# Side-chain swaps in a minibinder against a Kaistia ProQ/FINO family protein

The target is a ProQ/FINO family protein from Kaistia, or possibly one domain of it.

Target sequence: MKLPALWKPAKHLRRYAERTRAVLVERFPDAIVPRRQPKKPLKIGILDDIAAAVPEIPRPHLAFFLKDYTRGPTYFLAVVTAAHRVDLCGEPAGEITPEHRTFAAAMLARWEAHGFRRDTAFAPCPAASEAA

Starting binder sequence: GPPSEEEEEEDEREAREWERLMKMYDEMKRRVRSGSATPEEIREYMEEMDRMMYRLMNPFLRN

The two are predicted to dock like this:
Amino acid sequence: MKLPALWKPAKHLRRYAERTRAVLVERFPDAIVPRRQPKKPLKIGILDDIAAAVPEIPRPHLAFFLKDYTRGPTYFLAVVTAAHRVDLCGEPAGEITPEHRTFAAAMLARWEAHGFRRDTAFAPCPAASEAA
Amino acid sequence: GPPSEEEEEEDEREAREWERLMKMYDEMKRRVRSGSATPEEIREYMEEMDRMMYRLMNPFLRN
Repeated sequence: MKLPALWKPAKHLRRYAERTRAVLVERFPDAIVPRRQPKKPLKIGILDDIAAAVPEIPRPHLAFFLKDYTRGPTYFLAVVTAAHRVDLCGEPAGEITPEHRTFAAAMLARWEAHGFRRDTAFAPCPAASEAA
Repeated sequence: GPPSEEEEEEDEREAREWERLMKMYDEMKRRVRSGSATPEEIREYMEEMDRMMYRLMNPFLRN
């Protein structure tokens, strides 16, 4: 199995992903979460669901965001550990194939070789950061 | 380990493809707004962008 390189997008592209994420986290909190929060594997075809619900975001930006969201170590950890994929409402929406889990495990190991640590992967819960 | 030369070249090519895709979208919007894009040109832009998105998307998220 050939593995892609670790995901390291150009800085200006990363800013596009950050802007898109901010919108989607607010709109679909049961499916899309902030960086360094536990993730859930996403439904196959979820790009079309997002595009239908948020037509103001260009499809190329959605595709790029999803690439950025799903190529990081916290997403691969979710693929290895979760029972199923979720839709935009957080409901079960398909299985994770053994092929996908094997790919995710290999990618996660590669991220760990480059410094990712599961025990410090997650930030404090955003709600716990209080409105103070 | 560090990425091989092949991995670095592939990453650089993918980054250029994402940048091209974003610029194609912006250019199409400008031309539609200014009225300088014909219906055929708009269709050609959309078709090429769709092919690029399919190629660049995470294969574990597409049909």

Every structure and binding outcome described here comes from computation rather than from experiment.

## 1. E14I + A15V + E19M

The starting binder is the initial baseline. In its first helix, E14 forms a salt bridge with target K67, A15 grazes target L13, and E19 hydrogen-bonds to target H12 while lying against H12 and L13. E14I + A15V + E19M in the binder is expected to lower affinity for the target sharply. No reliable bound arrangement emerges. Losing both glutamates' polar contacts may be responsible, but the three swaps cannot be judged separately.

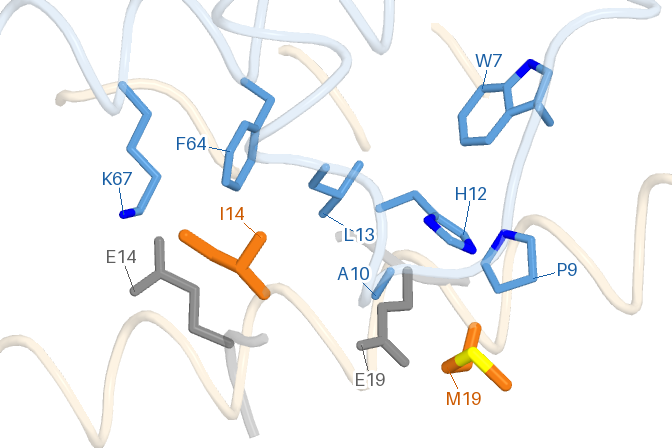
E14I and E19M near target H12, L13 and K67, with old side chains in gray, new ones in orange and target residues in blue. Throughout, dashed lines are the polar contacts of just the one model drawn; the discussion ignores those that don't recur across predictions.

## 2. W18V

Binder W18, in the first helix, rests against target A63, F64 and K67. For the W18V variant, we would expect binding to be far weaker than the baseline's. Valine reaches only target L13 and F64, and binder L56 and F60 lose their backbone hydrogen bonds to the target. A short, branched side chain probably cannot cover the surface that a flat ring does.

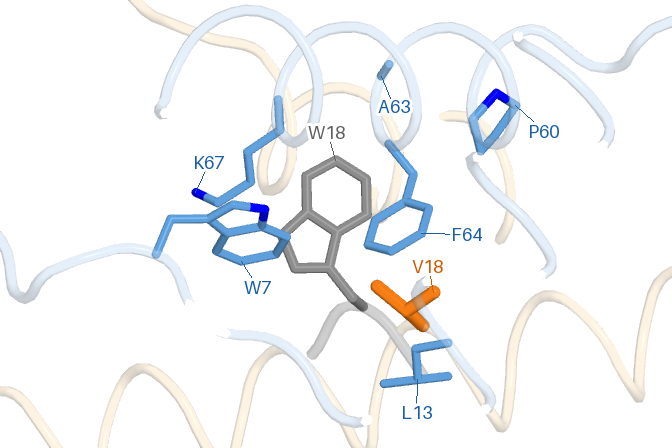
W18V beside target L13, A63, F64 and K67.

## 3. F60G

Binder F60, in the C-terminal loop, lies against target E99, H100 and F103, and its backbone hydrogen-bonds to target R85. Carrying F60G, the binder is predicted to attach much less firmly. Glycine makes only glancing contact with target I44 and R85. The ring likely anchors the loop, and glycine both removes that anchor and makes the chain more flexible.

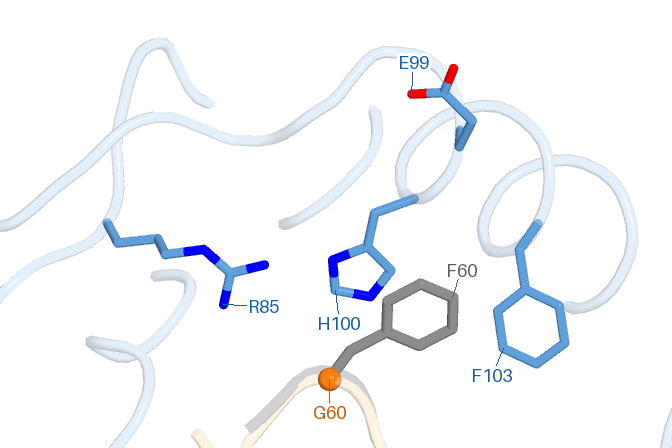
F60G with target R85, E99, H100 and F103.

## 4. L56G

Binder L56, at the end of the second helix, hydrogen-bonds to target K67 through its backbone. With L56G, predicted binding comes out far weaker than for the baseline. The complex cannot be modelled with confidence. Since glycine could make the same backbone bond, the likelier cause is structural: it favors helices poorly and may unsettle the start of the C-terminal loop.

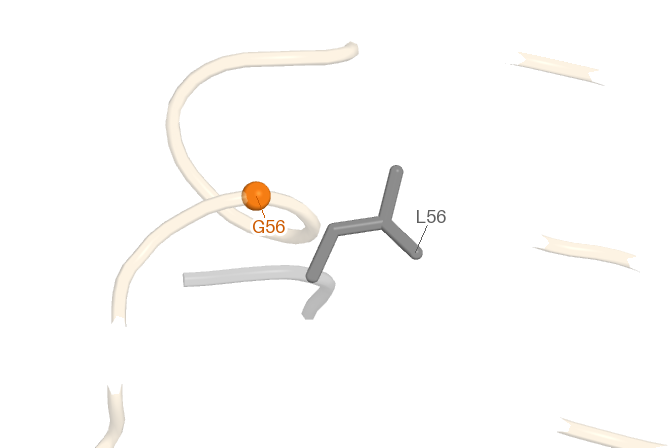
L56G, with no target residue close enough to be drawn.

## 5. A15N

Binder A15, in the first helix, has only its light contact with target L13. A15N in the binder is expected to raise affinity for the target. Asparagine meets target P9, A10 and L13 and hydrogen-bonds to the backbone of A10. A small amide seems well suited to this target loop, whose backbone offers polar partners that alanine's methyl group cannot use. The swap is carried forward into the baseline.

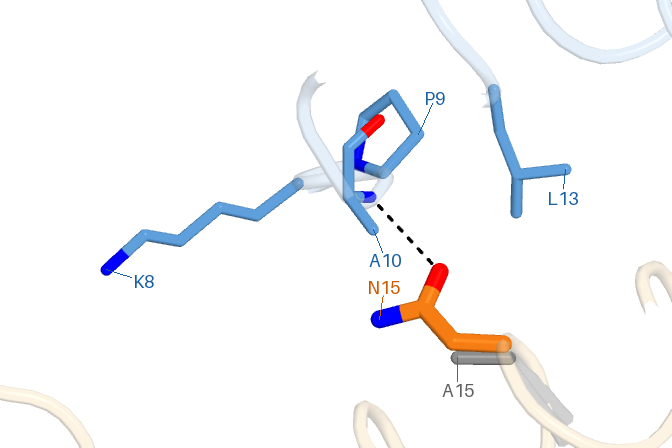
A15N beside target K8, P9, A10 and L13.

## 6. W18F

In the updated baseline, binder W18 contacts target L13, A63, F64 and K67. For the W18F variant, we would expect binding to be much weaker than the baseline's. Phenylalanine keeps A63, F64 and K67 but no longer reaches L13. The smaller ring may fill the site less well in these surroundings, although this modest change in contacts hardly explains so large a drop.

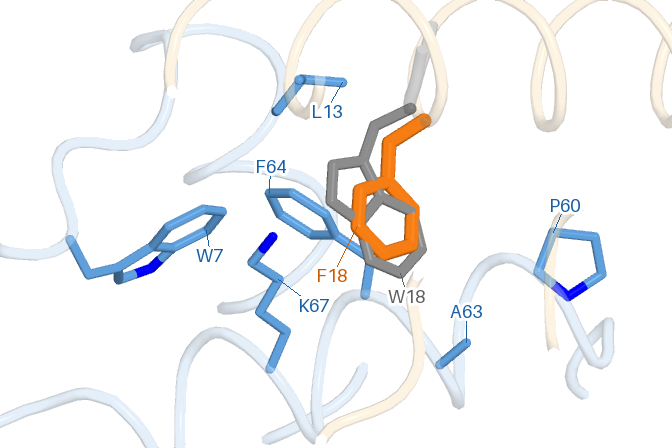
W18F among target W7, L13, A63, F64 and K67.

## 7. E19I + L56Y + F60L

Binder E19 hydrogen-bonds to target H12 and touches L13, while binder L56 and F60 make backbone bonds to target K67 and R85, with the F60 ring against target H100 and F103. Carrying E19I + L56Y + F60L, the binder is predicted to attach far less firmly.

Both of those backbone bonds survive, and the new leucine adds contacts with target Y75, F76 and V79. However, isoleucine cannot hydrogen-bond to H12, and binder L61 loses its hold on target L42 and G45. These losses may outweigh the new packing, though no single swap can be blamed.

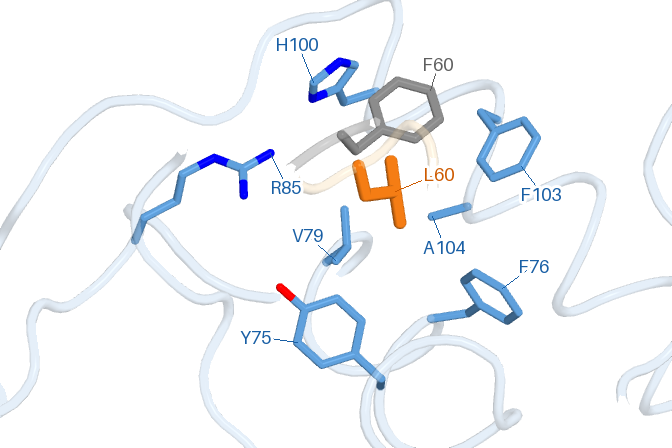
F60L with target Y75, F76, V79, H100 and F103.

## 8. E14S + F60Q + N63P

Binder E14 pairs with target K67, binder F60 engages target R85, H100 and F103, and the binder's last residue, N63, brushes target I44. With E14S + F60Q + N63P, modelled binding comes out far weaker than for the baseline. Serine gives up the salt bridge, glutamine stays against H100 and F103 without the bond to R85, and proline remains peripheral. Losing a charge pair and an aromatic ring together is a plausible cause.

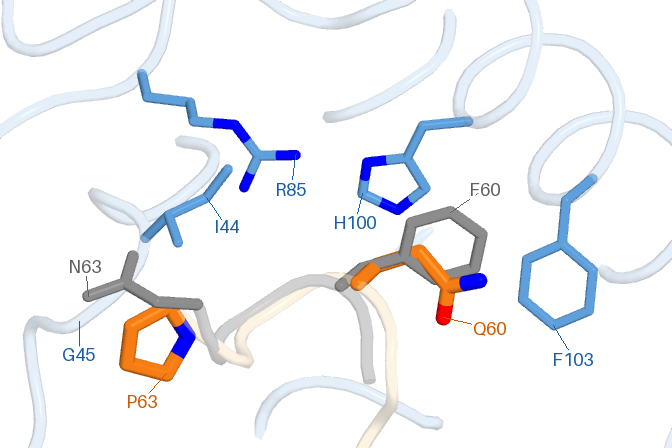
F60Q and N63P with target I44, G45, R85, H100 and F103.

## 9. F60Q

Here the only change is at binder F60, the loop residue bound to target R85, H100 and F103. F60Q in the binder is expected to lower affinity for the target. Glutamine retains only H100, suggesting that a polar chain substitutes poorly for a ring beside F103. The drop is smaller than in the previous candidate, so E14S, N63P or both probably added to that loss.

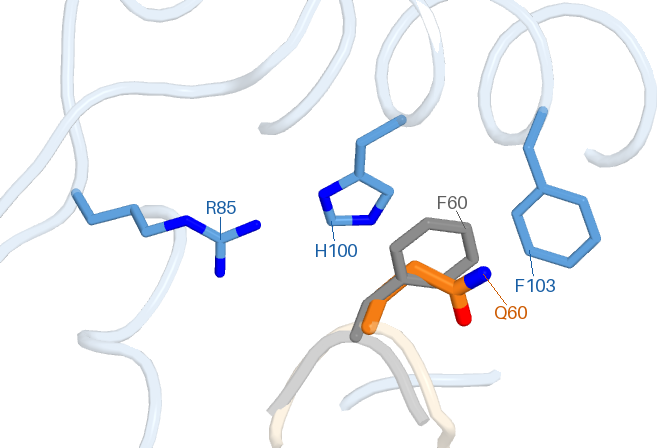
F60Q with target R85, H100 and F103.

## 10. R62Y

Binder R62, in the C-terminal loop, skims target I44. For the R62Y variant, we would expect binding to be weaker than the baseline's. Tyrosine is equally distant from I44, and the binder's second helix actually gains contacts with target L47 and R59. The contacts do not explain this result.

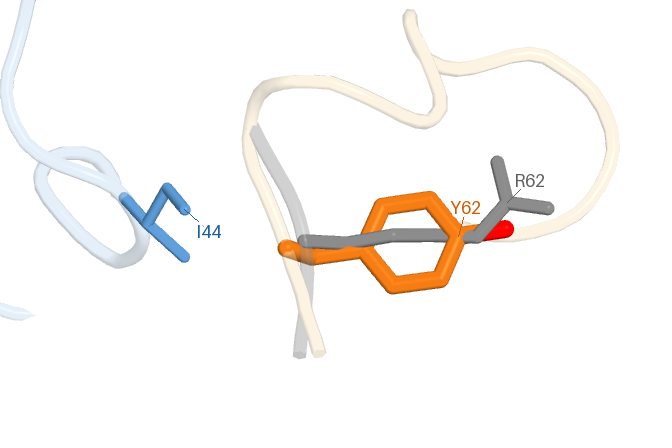
R62Y near target I44.

## 11. L61P

Binder L61, in the same loop, nestles against target L42 and L66 and shares a backbone hydrogen bond with target G45. Carrying L61P, the binder is predicted to attach less firmly. Proline sits instead by target H100 and F103, while binder N58 and F60 lose their bonds to target T70 and R85. With a constrained backbone and no amide hydrogen, proline probably cannot hold the loop in its original position.

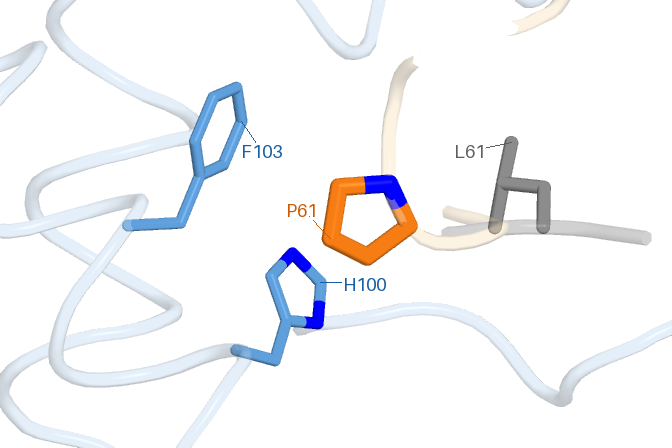
L61P near target H100 and F103, with the old binder laid onto the new pose.

## 12. N58A

Binder N58, early in the C-terminal loop, hydrogen-bonds to target T70. With N58A, computed binding comes out weaker than for the baseline. Alanine only grazes target K67 and T70. The missing amide is the simplest explanation, as a methyl group cannot pair with threonine's hydroxyl.

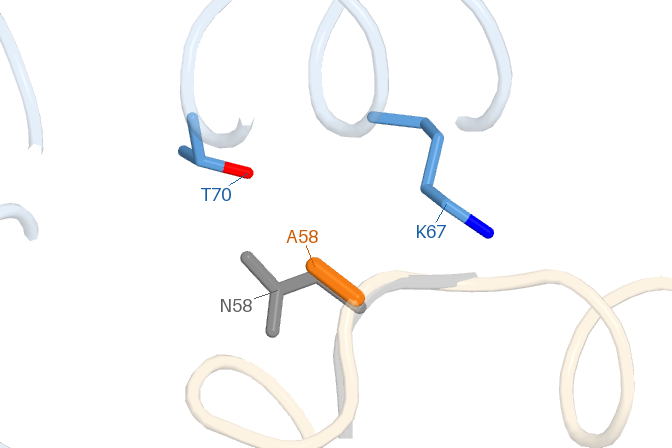
N58A beside target K67 and T70.

## 13. G1N

Binder G1, at the N-terminus, makes a backbone hydrogen bond to target H114. G1N in the binder is expected to leave affinity for the target essentially intact. Asparagine has only slight contact with H114, so a bond at this presumably mobile chain end seems to be worth little. The baseline keeps glycine.

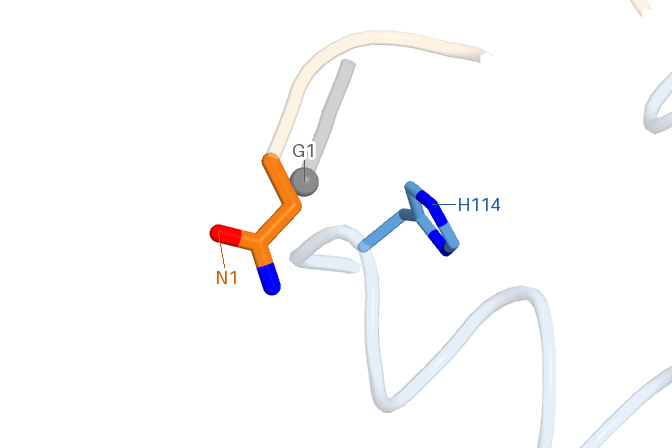
G1N near target H114.

## 14. D11N + W18F + M53I

In the binder's first helix, D11 lightly touches target A5, L6 and K8, and W18 covers target L13, A63, F64 and K67. In its second, M53 lies on target R59, P60 and A63. For the D11N + W18F + M53I variant, we would expect binding to be stronger than the baseline's.

Binder N11 hydrogen-bonds to the backbone of target L6, and binder E10 gains a bond to that of target A5. Binder N11, E14 and F18 all now meet target W7, while I53 keeps target R59 and A63. The first helix appears to grip the target's N-terminal loop more closely. Because W18F alone is predicted to be strongly unfavorable, its effect seems to depend on the accompanying swaps, whose shares cannot be separated. All three enter the baseline.

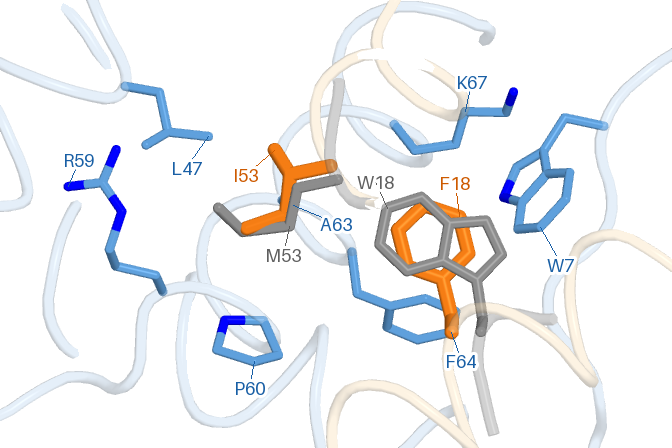
W18F and M53I with target W7, R59, P60, A63, F64 and K67.

## 15. Y25M

Binder Y25, further along the first helix, leans on target P58 and P60. Carrying Y25M, the binder is predicted to attach with about equal firmness. Methionine touches both prolines, which suggests that they need nonpolar cover but not specifically a ring or hydroxyl. Tyrosine stays in the baseline.

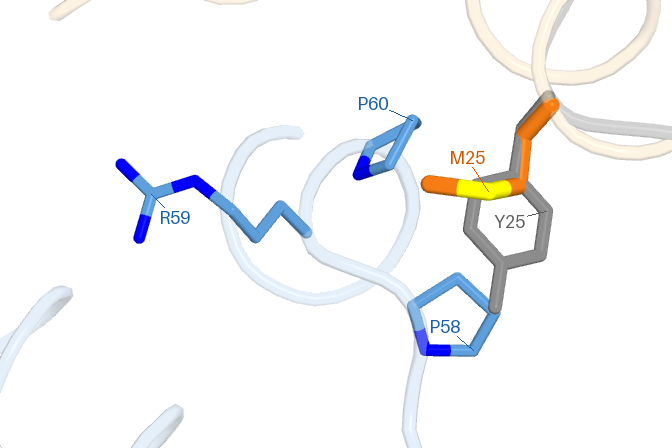
Y25M beside target P58, R59 and P60.

## 16. N11M + N15F + L61S

Binder N11 and N15 hydrogen-bond to the target backbone at L6, K8 and A10, and binder L61 engages target L42, G45 and L66. With N11M + N15F + L61S, predicted binding comes out far weaker than for the baseline. Methionine and phenylalanine still lie along the target's N-terminal loop but lack the amides' hydrogen bonds, and serine makes only faint contacts. Lost polar pairing at one site, lost hydrophobic packing at the other, or both could account for the fall.

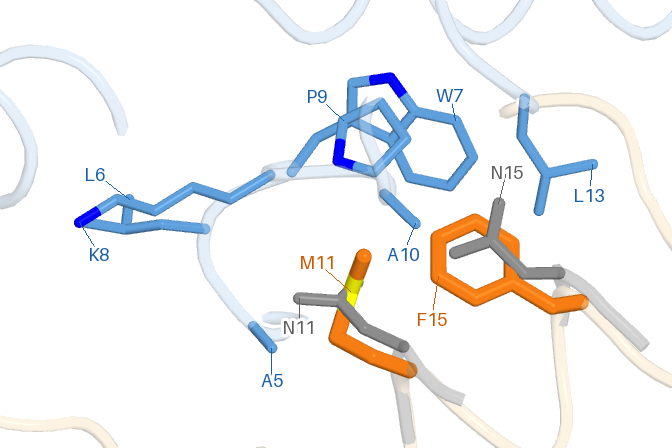
N11M and N15F along target A5, L6, W7, K8, P9, A10 and L13.

## 17. F18H

Binder F18 sits among target W7, A63, F64 and K67. F18H in the binder is expected to leave affinity for the target about where it is. Histidine loses W7 but keeps the other contacts and hydrogen-bonds to K67, while binder E14 gains a salt bridge with target R71. The polar gains may offset the reduced packing. The baseline retains phenylalanine.

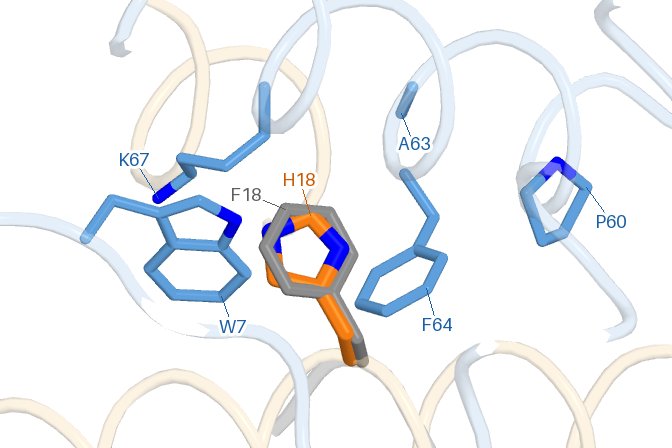
F18H with target W7, A63, F64 and K67.

## 18. E10M + M22A + M57Y

In the binder's first helix, E10 hydrogen-bonds to the backbone of target A5, and M22 fits against target Y16, H61 and F64. Binder M57, just past the second helix, contacts target L47, A63 and L66. For the E10M + M22A + M57Y variant, we would expect binding to be far weaker than the baseline's.

Binder M10 finds no stable partner, A22 scarcely reaches the target, and Y57 keeps L47 and L66 but loses A63. Binder F60 also loses its bond to target R85. A gap left by alanine among the aromatic residues is one plausible cause, but none of the swaps is tested alone.

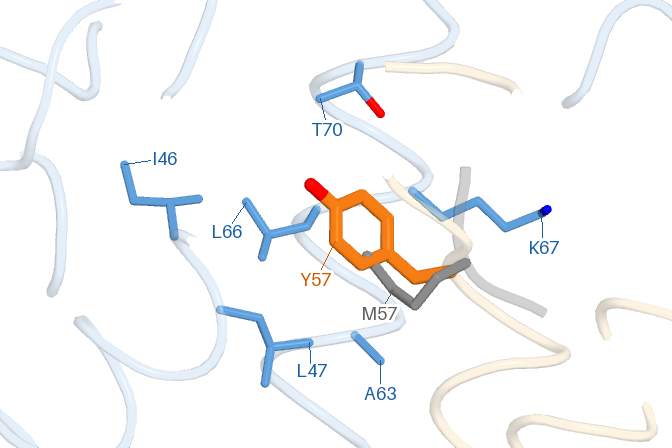
M57Y among target I46, L47, A63, L66, K67 and T70.

## 19. E7G

Binder E7, early in the first helix, touches target A5 and forms a salt bridge with target R110. Carrying E7G, the binder is predicted to attach about as firmly as the baseline. Glycine loses the bridge and only brushes A5, implying that this charge pair at the edge of the interface contributes little. The swap is not adopted.

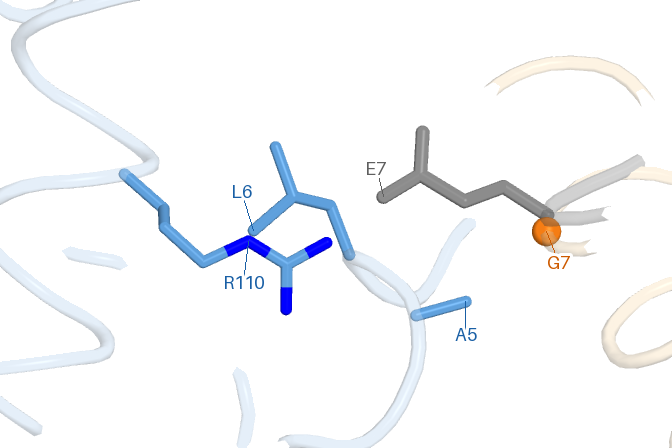
E7G near target A5, L6 and R110.

## The resulting design and what the target favors

The best design overall is candidate 14, which differs from the start by D11N + A15N + W18F + M53I. Its interface is modelled with confidence, and it is predicted to bind far more strongly than the starting binder.

Final binder sequence: GPPSEEEEEENERENREFERLMKMYDEMKRRVRSGSATPEEIREYMEEMDRMIYRLMNPFLRN

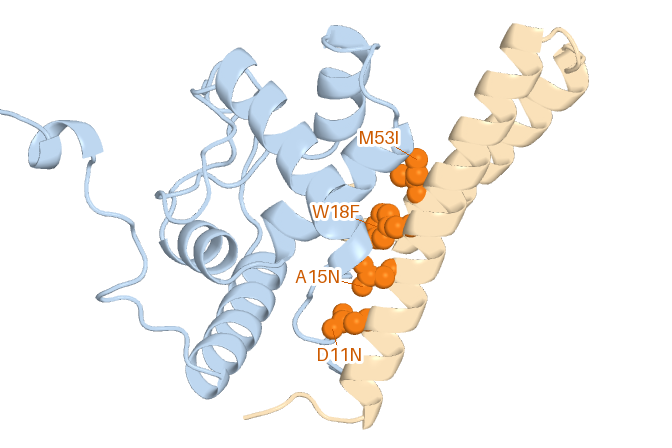
The whole final complex, with the target in pale blue, the binder in pale orange and the side chains that differ from the start as orange spheres.

Along the target's N-terminal loop, the predictions favor small amides that hydrogen-bond to the backbone. The evidence is direct for asparagine at binder position 15 and comes only from combined swaps at position 11. Against target A63, F64 and K67, they favor a flat ring at binder position 18, with the best ring depending on context: tryptophan beside D11 and M53, and phenylalanine or histidine beside N11 and I53. Binder position 25 covers target P58 and P60 about equally well with tyrosine or methionine. Binder E14, E19, M22 and M57 also look worth keeping, although each is changed only in combination.

At the binder's C-terminal end, the predictions favor leucine at 56, asparagine at 58 near target T70, phenylalanine at 60 against target H100 and F103, and leucine at 61 against target L42 and L66, with its backbone free to pair with target G45. They also prefer arginine to tyrosine at 62, for unclear reasons, whereas binder positions 1 and 7 appear tolerant. The choices they argue against are valine at 18, glycine at 56 or 60, alanine at 58, glutamine at 60 and proline at 61, most of which remove an anchoring side chain or seem likely to disturb the backbone that presents one.